# A Nanobody Against the Kocuria UspA Domain, Substitution by Substitution

## The starting design and how it sits

Our target is a UspA domain-containing protein from Kocuria, a member of the universal stress protein family. The binder is a nanobody of 114 residues. Both chains are numbered sequentially from their first residue.

Target sequence: MSAPSDQRILVGVDGSEASQEALRLGARLAQALGAPLEAMACAGDPTVLDSDLLIDDEALRAGYRRMLTGTVEAVFGDHVPENLTLTVTNGRPAGRLITESETAQLLVLGRRGRSGLLGSLGSVSNACVAYAHCPVIVVRG

Starting design: QVQLVESGGGLVQAEGSLRLSCLVSGDISSLDLIGWYRQAPGKQREFVARIIGESKTYYADSVRGRFTISKDNSKKTLYLQMGSLQPEDTAVYYCRLYEPGGYWGQGTQVTVSS

Predicted starting complex, target first:
């Protein structure tokens, strides 16, 4: 049974290079702090994927799972930390990560997502900086 | 919700072979990041082998060439074929699933006698 002070380092992962760097930093921090590390992908929002269509939820989640495992391979190779957990959750990334930050000691994000504009924060990192319930680290690409 | 149950351990003579299995049950559709660890008495748990994605495999240097990791997604089972076993391979072997949620099995004992 873990004590309350064992709160996780939470990393938002969307398959971008920036999120790979976020995971790399999150892993270093988790090791230094003796904390659990969690990499989280949000399985999207049906509204974003056109809410008039029936979406096979398992097929969608499988795609995010492949993205997460691909990110782990890219960042860690054969040295995957024991304290890592991977989570695919439902919902829009910003709202979900803000909610999840209530039980995290740090939230680590890439500066921009897969389609972000040069020189600016992406919409997810911007919202998390404004509204998260724990300190937020934004990793520059 | 998700359970991992290892089996196939036992006592074997040096240079012998064993095949370990890890049955994953519960709400899971694939085994995309899963592997084996082991812990000898008085030592820290150490990495043995891992599968990432469909077919990429990784091995600790101490077992490379002697052990083979594989999986059967339809049976939700991970395997470890252990050959050329040595007394130093004596340990409790654990299955580790990273997604979802970072689960461990309870372990199966492998004892290699000289």
């Amino acid at each position: 049974m873990s004590a309350p002070s064992d709160q996780r380092i939470l990393v938002g992962v969307d398959g971008s290079e920036a999120s790979q760097e976020a995971l790399r930093l999150g892993a270093r921090l988790a090791q230094a702090l003796g904390a659990p590390l969690e990499a989280m992908a949000c399985a999207g929002d049906p509204t974003v994927l056109d809410s008039d269509l029936l979406i096979d939820d398992e097929a969608l989640r499988a795609g995010y799972r492949r993205m997460l495992t691909g990110t782990v391979e890219a960042v860690f190779g054969d040295h995957v930390p024991e304290n890592l957990t991977l989570t695919v959750t439902n919902g829009r990334p910003a709202g979900r990560l803000i909610t999840e930050s209530e039980t995290a000691q740090l939230l680590v994000l890439g500066r921009r997502g897969r389609s972000g504009l040069l020189g600016s924060l992406g919409s997810v990192s911007n919202a998390c900086v404004a509204y998260a319930h724990c300190p937020v680290i934004v990793v520059r690409g | 919700q998700v359970q991992l149950v290892e089996s196939g351990g036992g006592l074997v003579q040096a240079e012998g072979s064993l095949r370990l299995s890890c049955l994953v049950s519960g709400d899971i559709s694939s085994l995309d990041l899963i592997g084996w660890y082991r812990q000898a008495p008085g030592k820290q748990r150490e990495f043995v082998a891992r599968i990432i994605g469909e077919s990429k495999t990784y091995y600790a240097d101490s077992v490379r060439g002697r052990f083979t990791i594989s999986k059967d997604n339809s049976k939700k089972t991970l395997y470890l074929q252990m050959g050329s076993l040595q007394p130093e391979d004596t340990a409790v072997y654990y299955c580790r699933l990273y997604e979802p949620g970072g689960y461990w099995g309870q372990g199966t004992q492998v004892t290699v006698s000289s």

Everything here, structures and verdicts alike, is computed; nobody has measured binding.

In the model, the nanobody sits on a helical stretch of the target, around Glu58 to Glu73, and on the neighbouring segment from Gly77 to Thr87. From CDR1, the binder's Ser29 hydrogen-bonds to the target's Glu58 and Arg65, Asp32 rests on Thr69, and Leu33 lies against Val72 and Leu86. In CDR2, Arg50 reaches the Asp78 backbone and touches Val80, Ile52 and Lys56 meet Glu73, and Tyr58 covers Gly77 and Asp78. CDR3 brings Arg96, Tyr98, Glu99 and Gly101 to the target's Glu82–Leu86 strand region and Arg65. Framework residues Tyr37 and Trp104 lean on Glu82.

That is our first working design. Each candidate changes it, and you can guess the outcome before I give it.

## Ser29→Trp, Ser30→Arg, Gly101→Asp

This candidate makes two substitutions in CDR1 and one in CDR3. In the working design, Ser29 hydrogen-bonds to the target's Glu58 and Arg65, Ser30 only grazes Arg65, and the backbone of Gly101 hydrogen-bonds with the backbone of Leu86.

Once the triple variant is considered, binding to the target is expected to decrease relative to the working design, which stays as it was. The model offers no reliable placement, so no new contacts can be read. One possible factor is charge: Arg30 would bring a second positive group near the target's Arg65. The three effects cannot be separated.

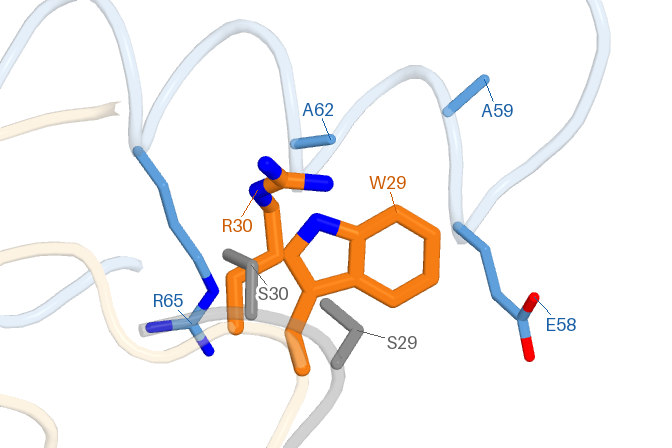
Close-up of Ser29→Trp and Ser30→Arg near the target's Glu58, Ala59, Ala62 and Arg65, with the old side chains gray, the new ones orange and the target's residues blue. Here and below, any dashes link polar atoms that lie close in one sampled model; only those that persist from model to model count as bonds in the text.

## Arg96→Tyr, Tyr98→Trp, Gly102→Pro

Now three substitutions in CDR3. Arg96 hydrogen-bonds to the backbone of the target's Glu82 and Leu84. Tyr98 lies against Val80 and Leu84 and pairs backbone to backbone with Leu86. Gly102 lightly brushes Thr85.

This variant, modelled in complex with the target, is seemingly a weaker binder, and the working design stands. Its pose is too uncertain to show what replaces the old contacts. Perhaps the shorter, uncharged Tyr96 cannot stand in for arginine's hydrogen bonds, but the blame could lie with any of the three.

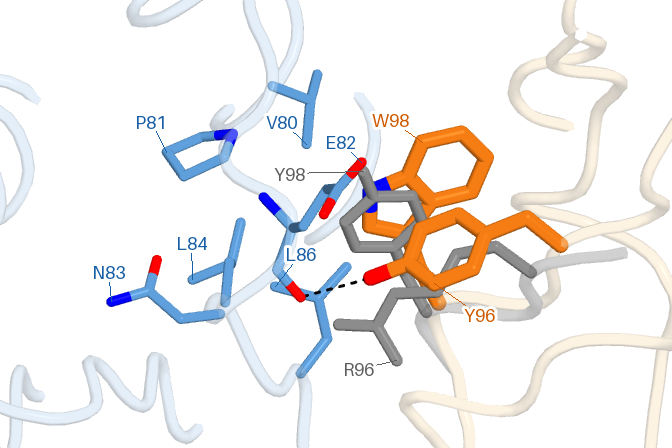
Close-up of Arg96→Tyr and Tyr98→Trp near the target's Val80, Pro81, Glu82, Asn83, Leu84 and Leu86.

## Leu33→Thr

A single substitution in CDR1. Leu33 nestles against two nonpolar target residues, Val72 and Leu86.

Introducing Thr33 into the binder is predicted to lower its affinity for the target, so leucine stays. No trustworthy pose emerges for the variant. The likely reason is that threonine, smaller and more polar, fills this greasy spot less well.

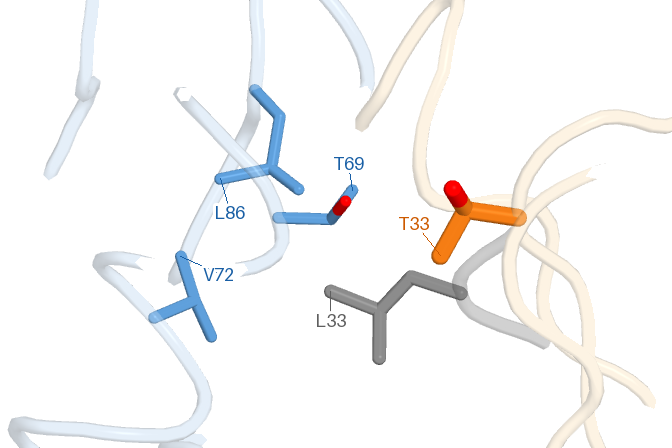
Close-up of Leu33→Thr near the target's Thr69, Val72 and Leu86.

## Tyr58→Arg

We move to CDR2, where the aromatic ring of Tyr58 covers the target's Gly77 and Asp78.

Binding verdict, Arg58 in the binder, as computed: worsened. Tyrosine is retained. The new contacts remain unresolved in the model. An arginine might be expected to like the acidic Asp78, so charge alone does not account for the result; losing the aromatic surface may matter more.

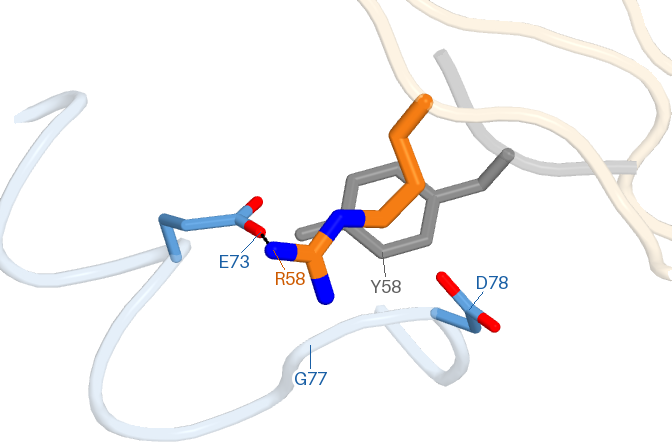
Close-up of Tyr58→Arg near the target's Glu73, Gly77 and Asp78.

## Ser30→Thr, Arg50→Tyr, Tyr58→Asp

This candidate pairs one CDR1 substitution with two in CDR2. Ser30 has only a glancing contact with the target's Arg65. Arg50 hydrogen-bonds to the backbone of Asp78 and touches Val80, while Tyr58 covers Gly77 and Asp78.

Once this variant is considered, binding to the target is expected to decrease relative to the working design, which is kept. Again the model cannot place the binder with confidence. Asp58 would set a negative charge close to the target's own Asp78, a plausible penalty, though the share owed to each substitution is unknown.

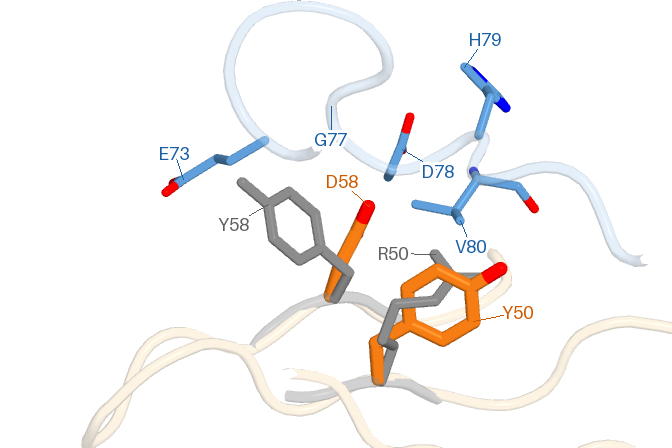
Close-up of Arg50→Tyr and Tyr58→Asp, laid onto the earlier design's pose, near the target's Glu73, Gly77, Asp78, His79 and Val80.

## Lys56→Glu

One residue, one reversal of charge. In CDR2, Lys56 forms a salt bridge with the target's Glu73.

The Glu56 variant, modelled in complex with the target, is seemingly a weaker binder. Lysine remains in the working design. The variant's pose is unreliable, but the chemistry is easy to read: glutamate facing glutamate probably swaps attraction for repulsion.

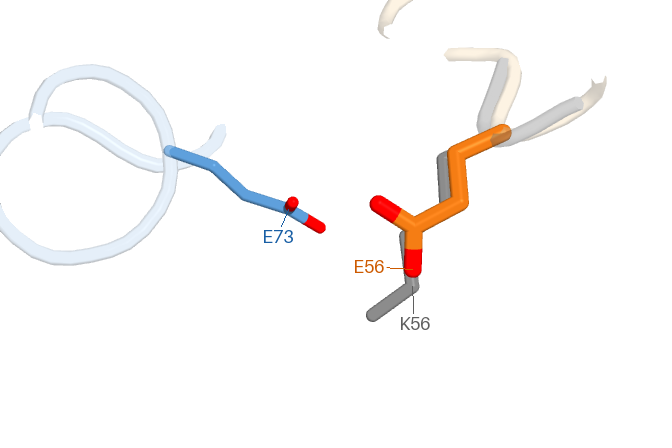
Close-up of Lys56→Glu, laid onto the earlier design's pose, near the target's Glu73.

## Ser29→Ile, Asp32→Pro, Tyr98→Arg

Two CDR1 substitutions join one in CDR3. Ser29 hydrogen-bonds to the target's Glu58 and Arg65, and Asp32 rests on Thr69. Tyr98 contacts Val80 and Leu84 and holds its backbone pairing with Leu86.

Introducing these three together is predicted to lower the binder's affinity for the target, and none is carried forward. The model gives no dependable view of the new interface. Isoleucine cannot make the side-chain hydrogen bonds of Ser29, which may contribute, but this candidate alone cannot say which substitution hurts.

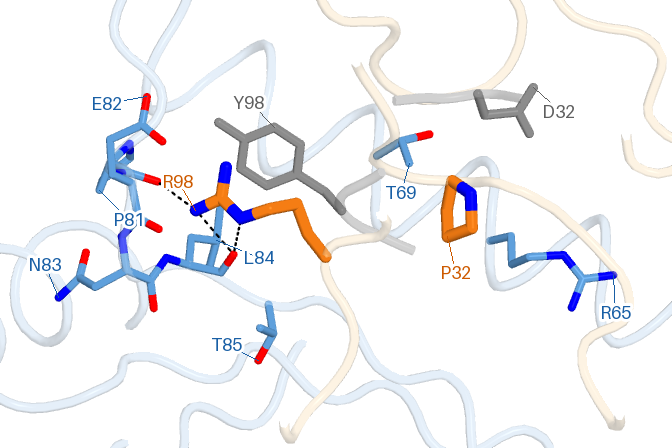
Close-up of Asp32→Pro and Tyr98→Arg near the target's Arg65, Thr69, Pro81, Glu82, Asn83, Leu84 and Thr85.

## Ile28→Val, Glu99→Thr, Pro100→Ser

Here Ile28, in CDR1, has no steady contact with the target. In CDR3, Glu99 forms a salt bridge with the target's Arg65 and also touches Leu86, which Pro100 just grazes.

Binding verdict, these three in the binder, as computed: improved, and by a large margin. All three substitutions enter the working design. Yet Thr99 keeps only the Leu86 contact, Ser100 still just grazes that residue, Val28 touches nothing steadily, and Gly101 loses its backbone hydrogen bond with Leu86. The listed contacts do not explain the gain, and nothing here divides the credit.

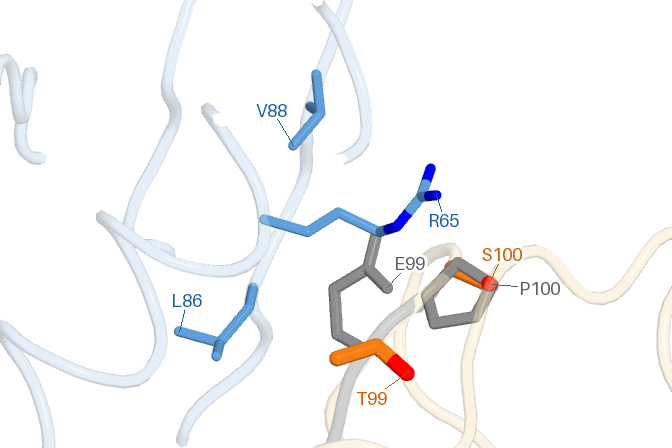
Close-up of Glu99→Thr and Pro100→Ser near the target's Arg65, Leu86 and Val88.

## Ser29→Thr

Back to CDR1. In the new working design, Ser29 has only a slight contact with the target's Arg65.

Once the Thr29 variant is considered, binding to the target is expected to stay about level with the working design, which keeps its serine. Thr29 makes the same slight contact with Arg65. The extra methyl group seems to find nothing useful to touch.

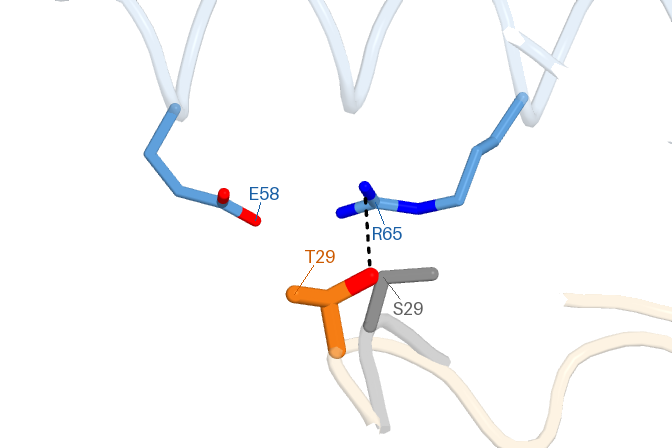
Close-up of Ser29→Thr near the target's Glu58 and Arg65.

## Arg50→Ile

In CDR2, Arg50 now hydrogen-bonds to the backbone of both Asp78 and Val80 on the target, and rests against Val80 as well.

The Ile50 variant, modelled in complex with the target, is seemingly a much weaker binder. Arginine stays. Ile50 still touches Val80, and elsewhere the binder's Ile52 gains Thr69 and Tyr58 gains Glu73. Those additions do not make up the difference, probably because a nonpolar side chain cannot form the lost hydrogen bonds.

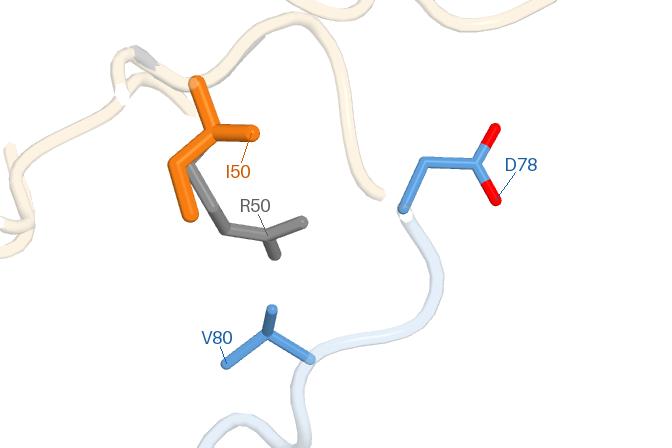
Close-up of Arg50→Ile near the target's Asp78 and Val80.

## Ser29→Pro

The same CDR1 position again, with Ser29 still only skimming the target's Arg65.

Introducing Pro29 into the binder is predicted to raise its affinity for the target, a plain gain, and proline joins the working design. Pro29 now rests properly against Arg65. Its nonpolar ring likely offers contact surface that neither serine nor threonine supplies here.

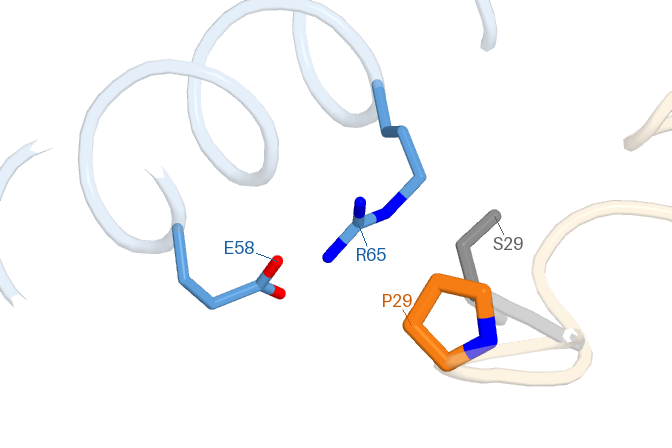
Close-up of Ser29→Pro near the target's Glu58 and Arg65.

## Arg50→Phe

Arg50 returns, this time facing an aromatic replacement. It hydrogen-bonds to the backbone of the target's Asp78 and sits against Val80.

Binding verdict, Phe50 in the binder, as computed: much worsened. Arginine is kept. The model yields no firm pose to inspect. Phenylalanine brings bulk but no hydrogen-bonding group, which probably costs the Asp78 interaction.

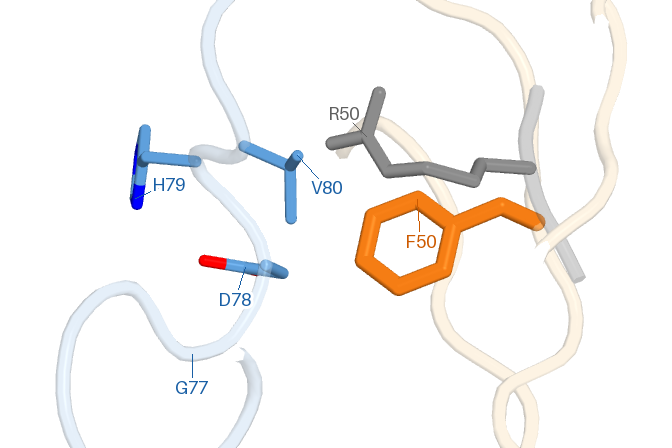
Close-up of Arg50→Phe near the target's Gly77, Asp78, His79 and Val80.

## Thr99→Val

This CDR3 substitution is subtle: the two side chains are close in size. Thr99 touches the target's Leu86.

Once the Val99 variant is considered, binding to the target is expected to decrease sharply relative to the working design, so threonine stays. Val99 keeps the Leu86 contact, but across the interface the binder's Asp32 loses its salt bridge with the target's Arg65. Valine lacks threonine's polar hydroxyl, which may matter, though the contacts do not show how.

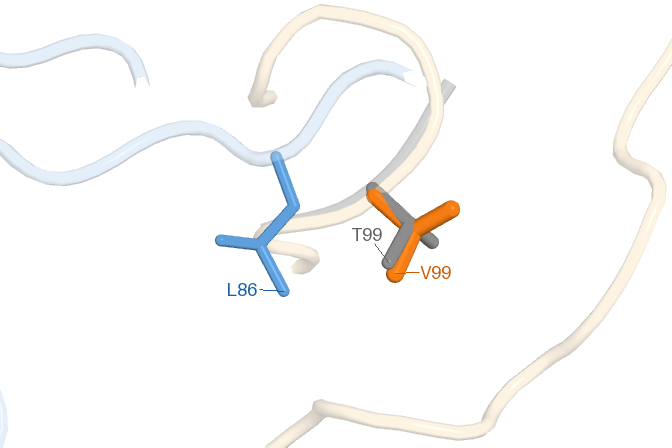
Close-up of Thr99→Val near the target's Leu86.

## Leu33→His, Arg50→His, Gly102→Asn

One substitution in each CDR. Leu33 lies against the target's Leu86, Arg50 hydrogen-bonds to the Asp78 backbone and touches Val80, and Gly102 grazes Thr85.

This variant, modelled in complex with the target, is seemingly a far weaker binder, and the working design is unchanged. New contacts do appear: His33 hydrogen-bonds to Thr69 and still touches Leu86, Asn102 reaches the Glu82 backbone, and Arg96 gains the Pro81 backbone. But His50 keeps only Val80, and Thr99 loses Leu86. The missing Asp78 hydrogen bond is a likely part of the cost, not provably all of it.

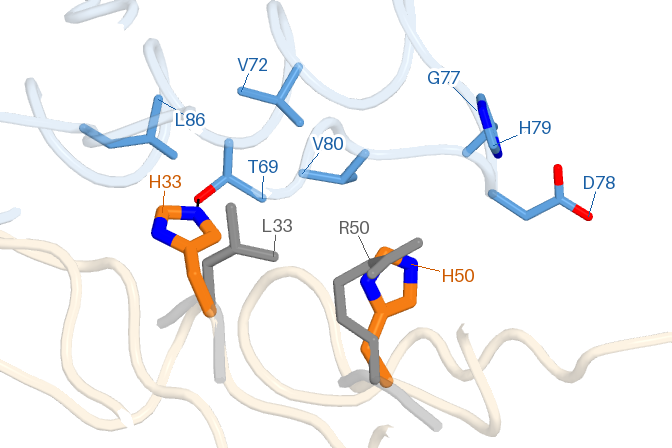
Close-up of Leu33→His and Arg50→His near the target's Thr69, Val72, Gly77, Asp78, His79, Val80 and Leu86.

## Ser30→Asn, Tyr98→Arg, Gly101→Ala

One CDR1 substitution and two in CDR3. Ser30 skims the target's Arg65. Tyr98 contacts Val80 and Leu84 and pairs through its backbone with Leu86. Gly101 lightly meets Thr85, Leu86 and Thr87.

Introducing these three is predicted to lower the binder's affinity for the target by a large margin, and none is kept. Arg98 hydrogen-bonds to the backbone of Pro81, Glu82 and Leu84, and keeps the Leu86 pairing. Asn30 settles on Arg65, but Pro29 leaves it, and the binder's Arg45 loses a salt bridge with Glu82 while Arg96 gains one. This mixed ledger does not explain so large a drop.

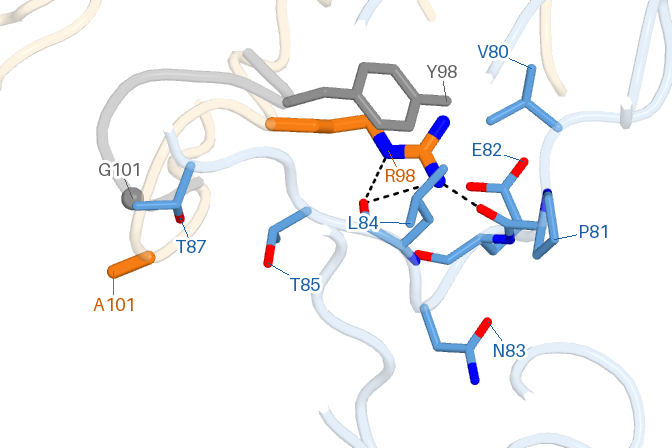
Close-up of Tyr98→Arg and Gly101→Ala near the target's Val80, Pro81, Glu82, Asn83, Leu84, Thr85 and Thr87.

## Tyr98→Arg

Now that CDR3 substitution alone. Tyr98 touches the target's Val80 and Leu84, with its backbone paired to Leu86.

Binding verdict, Arg98 in the binder, as computed: steady. The working design keeps tyrosine. Arg98 makes the same backbone hydrogen bonds as in the previous candidate, and the exchange of salt bridges at Glu82 recurs. Polar contacts seem to offset the lost tyrosine packing. The previous candidate's drop therefore more likely involves Asn30, Ala101 or the combination.

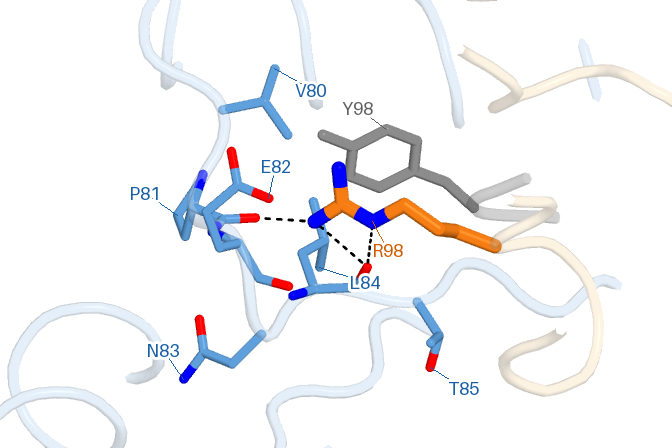
Close-up of Tyr98→Arg near the target's Val80, Pro81, Glu82, Asn83, Leu84 and Thr85.

## The final design

The best design overall is the last working design: the start plus Ile28→Val, Ser29→Pro, Glu99→Thr and Pro100→Ser. It is predicted to bind far better than the start, with moderate confidence in its modelled interface.

Final design: QVQLVESGGGLVQAEGSLRLSCLVSGDVPSLDLIGWYRQAPGKQREFVARIIGESKTYYADSVRGRFTISKDNSKKTLYLQMGSLQPEDTAVYYCRLYTSGGYWGQGTQVTVSS

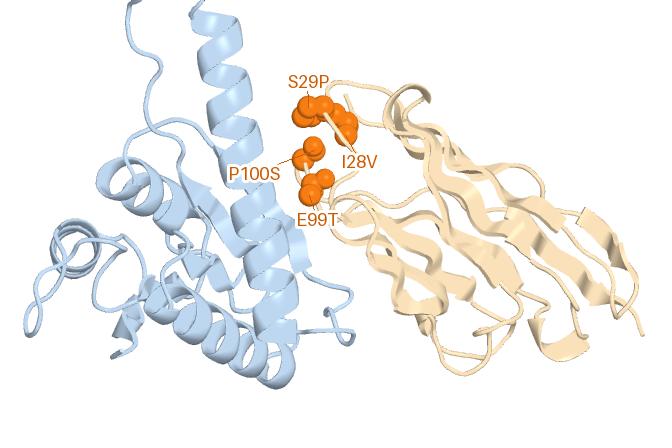
The whole final complex, with the target pale blue, the binder pale orange and the side chains that differ from the start shown as orange spheres.

## What this target wants from a binder

The predictions favor a positive, hydrogen-bonding side chain at binder position 50, facing the target's Asp78 backbone. Isoleucine and phenylalanine each fare far worse there, and tyrosine and histidine appear only in losing combinations.

At position 56 they favor lysine opposite the target's Glu73, and disfavor a negative charge. At 58 they favor tyrosine over Gly77 and Asp78; arginine loses alone, aspartate in company. At 33 they favor leucine against Leu86, since threonine loses alone and histidine within a triple.

Near the target's Arg65, proline at 29 is preferred to serine, with threonine no better than serine. In the final model, Asp32 carries the salt bridge to Arg65 that Glu99 held at the start. Replacing Asp32 was tried only in a losing trio, so its importance is likely but unproven.

At position 99, threonine is clearly preferred to valine. Its advantage over glutamate is less certain, because that change arrived with two others. Position 98 accepts tyrosine or arginine about equally. Arg96 is worth keeping for its hydrogen bonds near Glu82, though it was never tested alone. Changes at 30, 101 and 102 appear only in losing combinations, so caution there is sensible, not settled.

The broad lesson is to match charge at Glu73, keep hydrogen bonding at Asp78, and keep a nonpolar side chain against Leu86. A longer list of contacts does not by itself predict a better binder.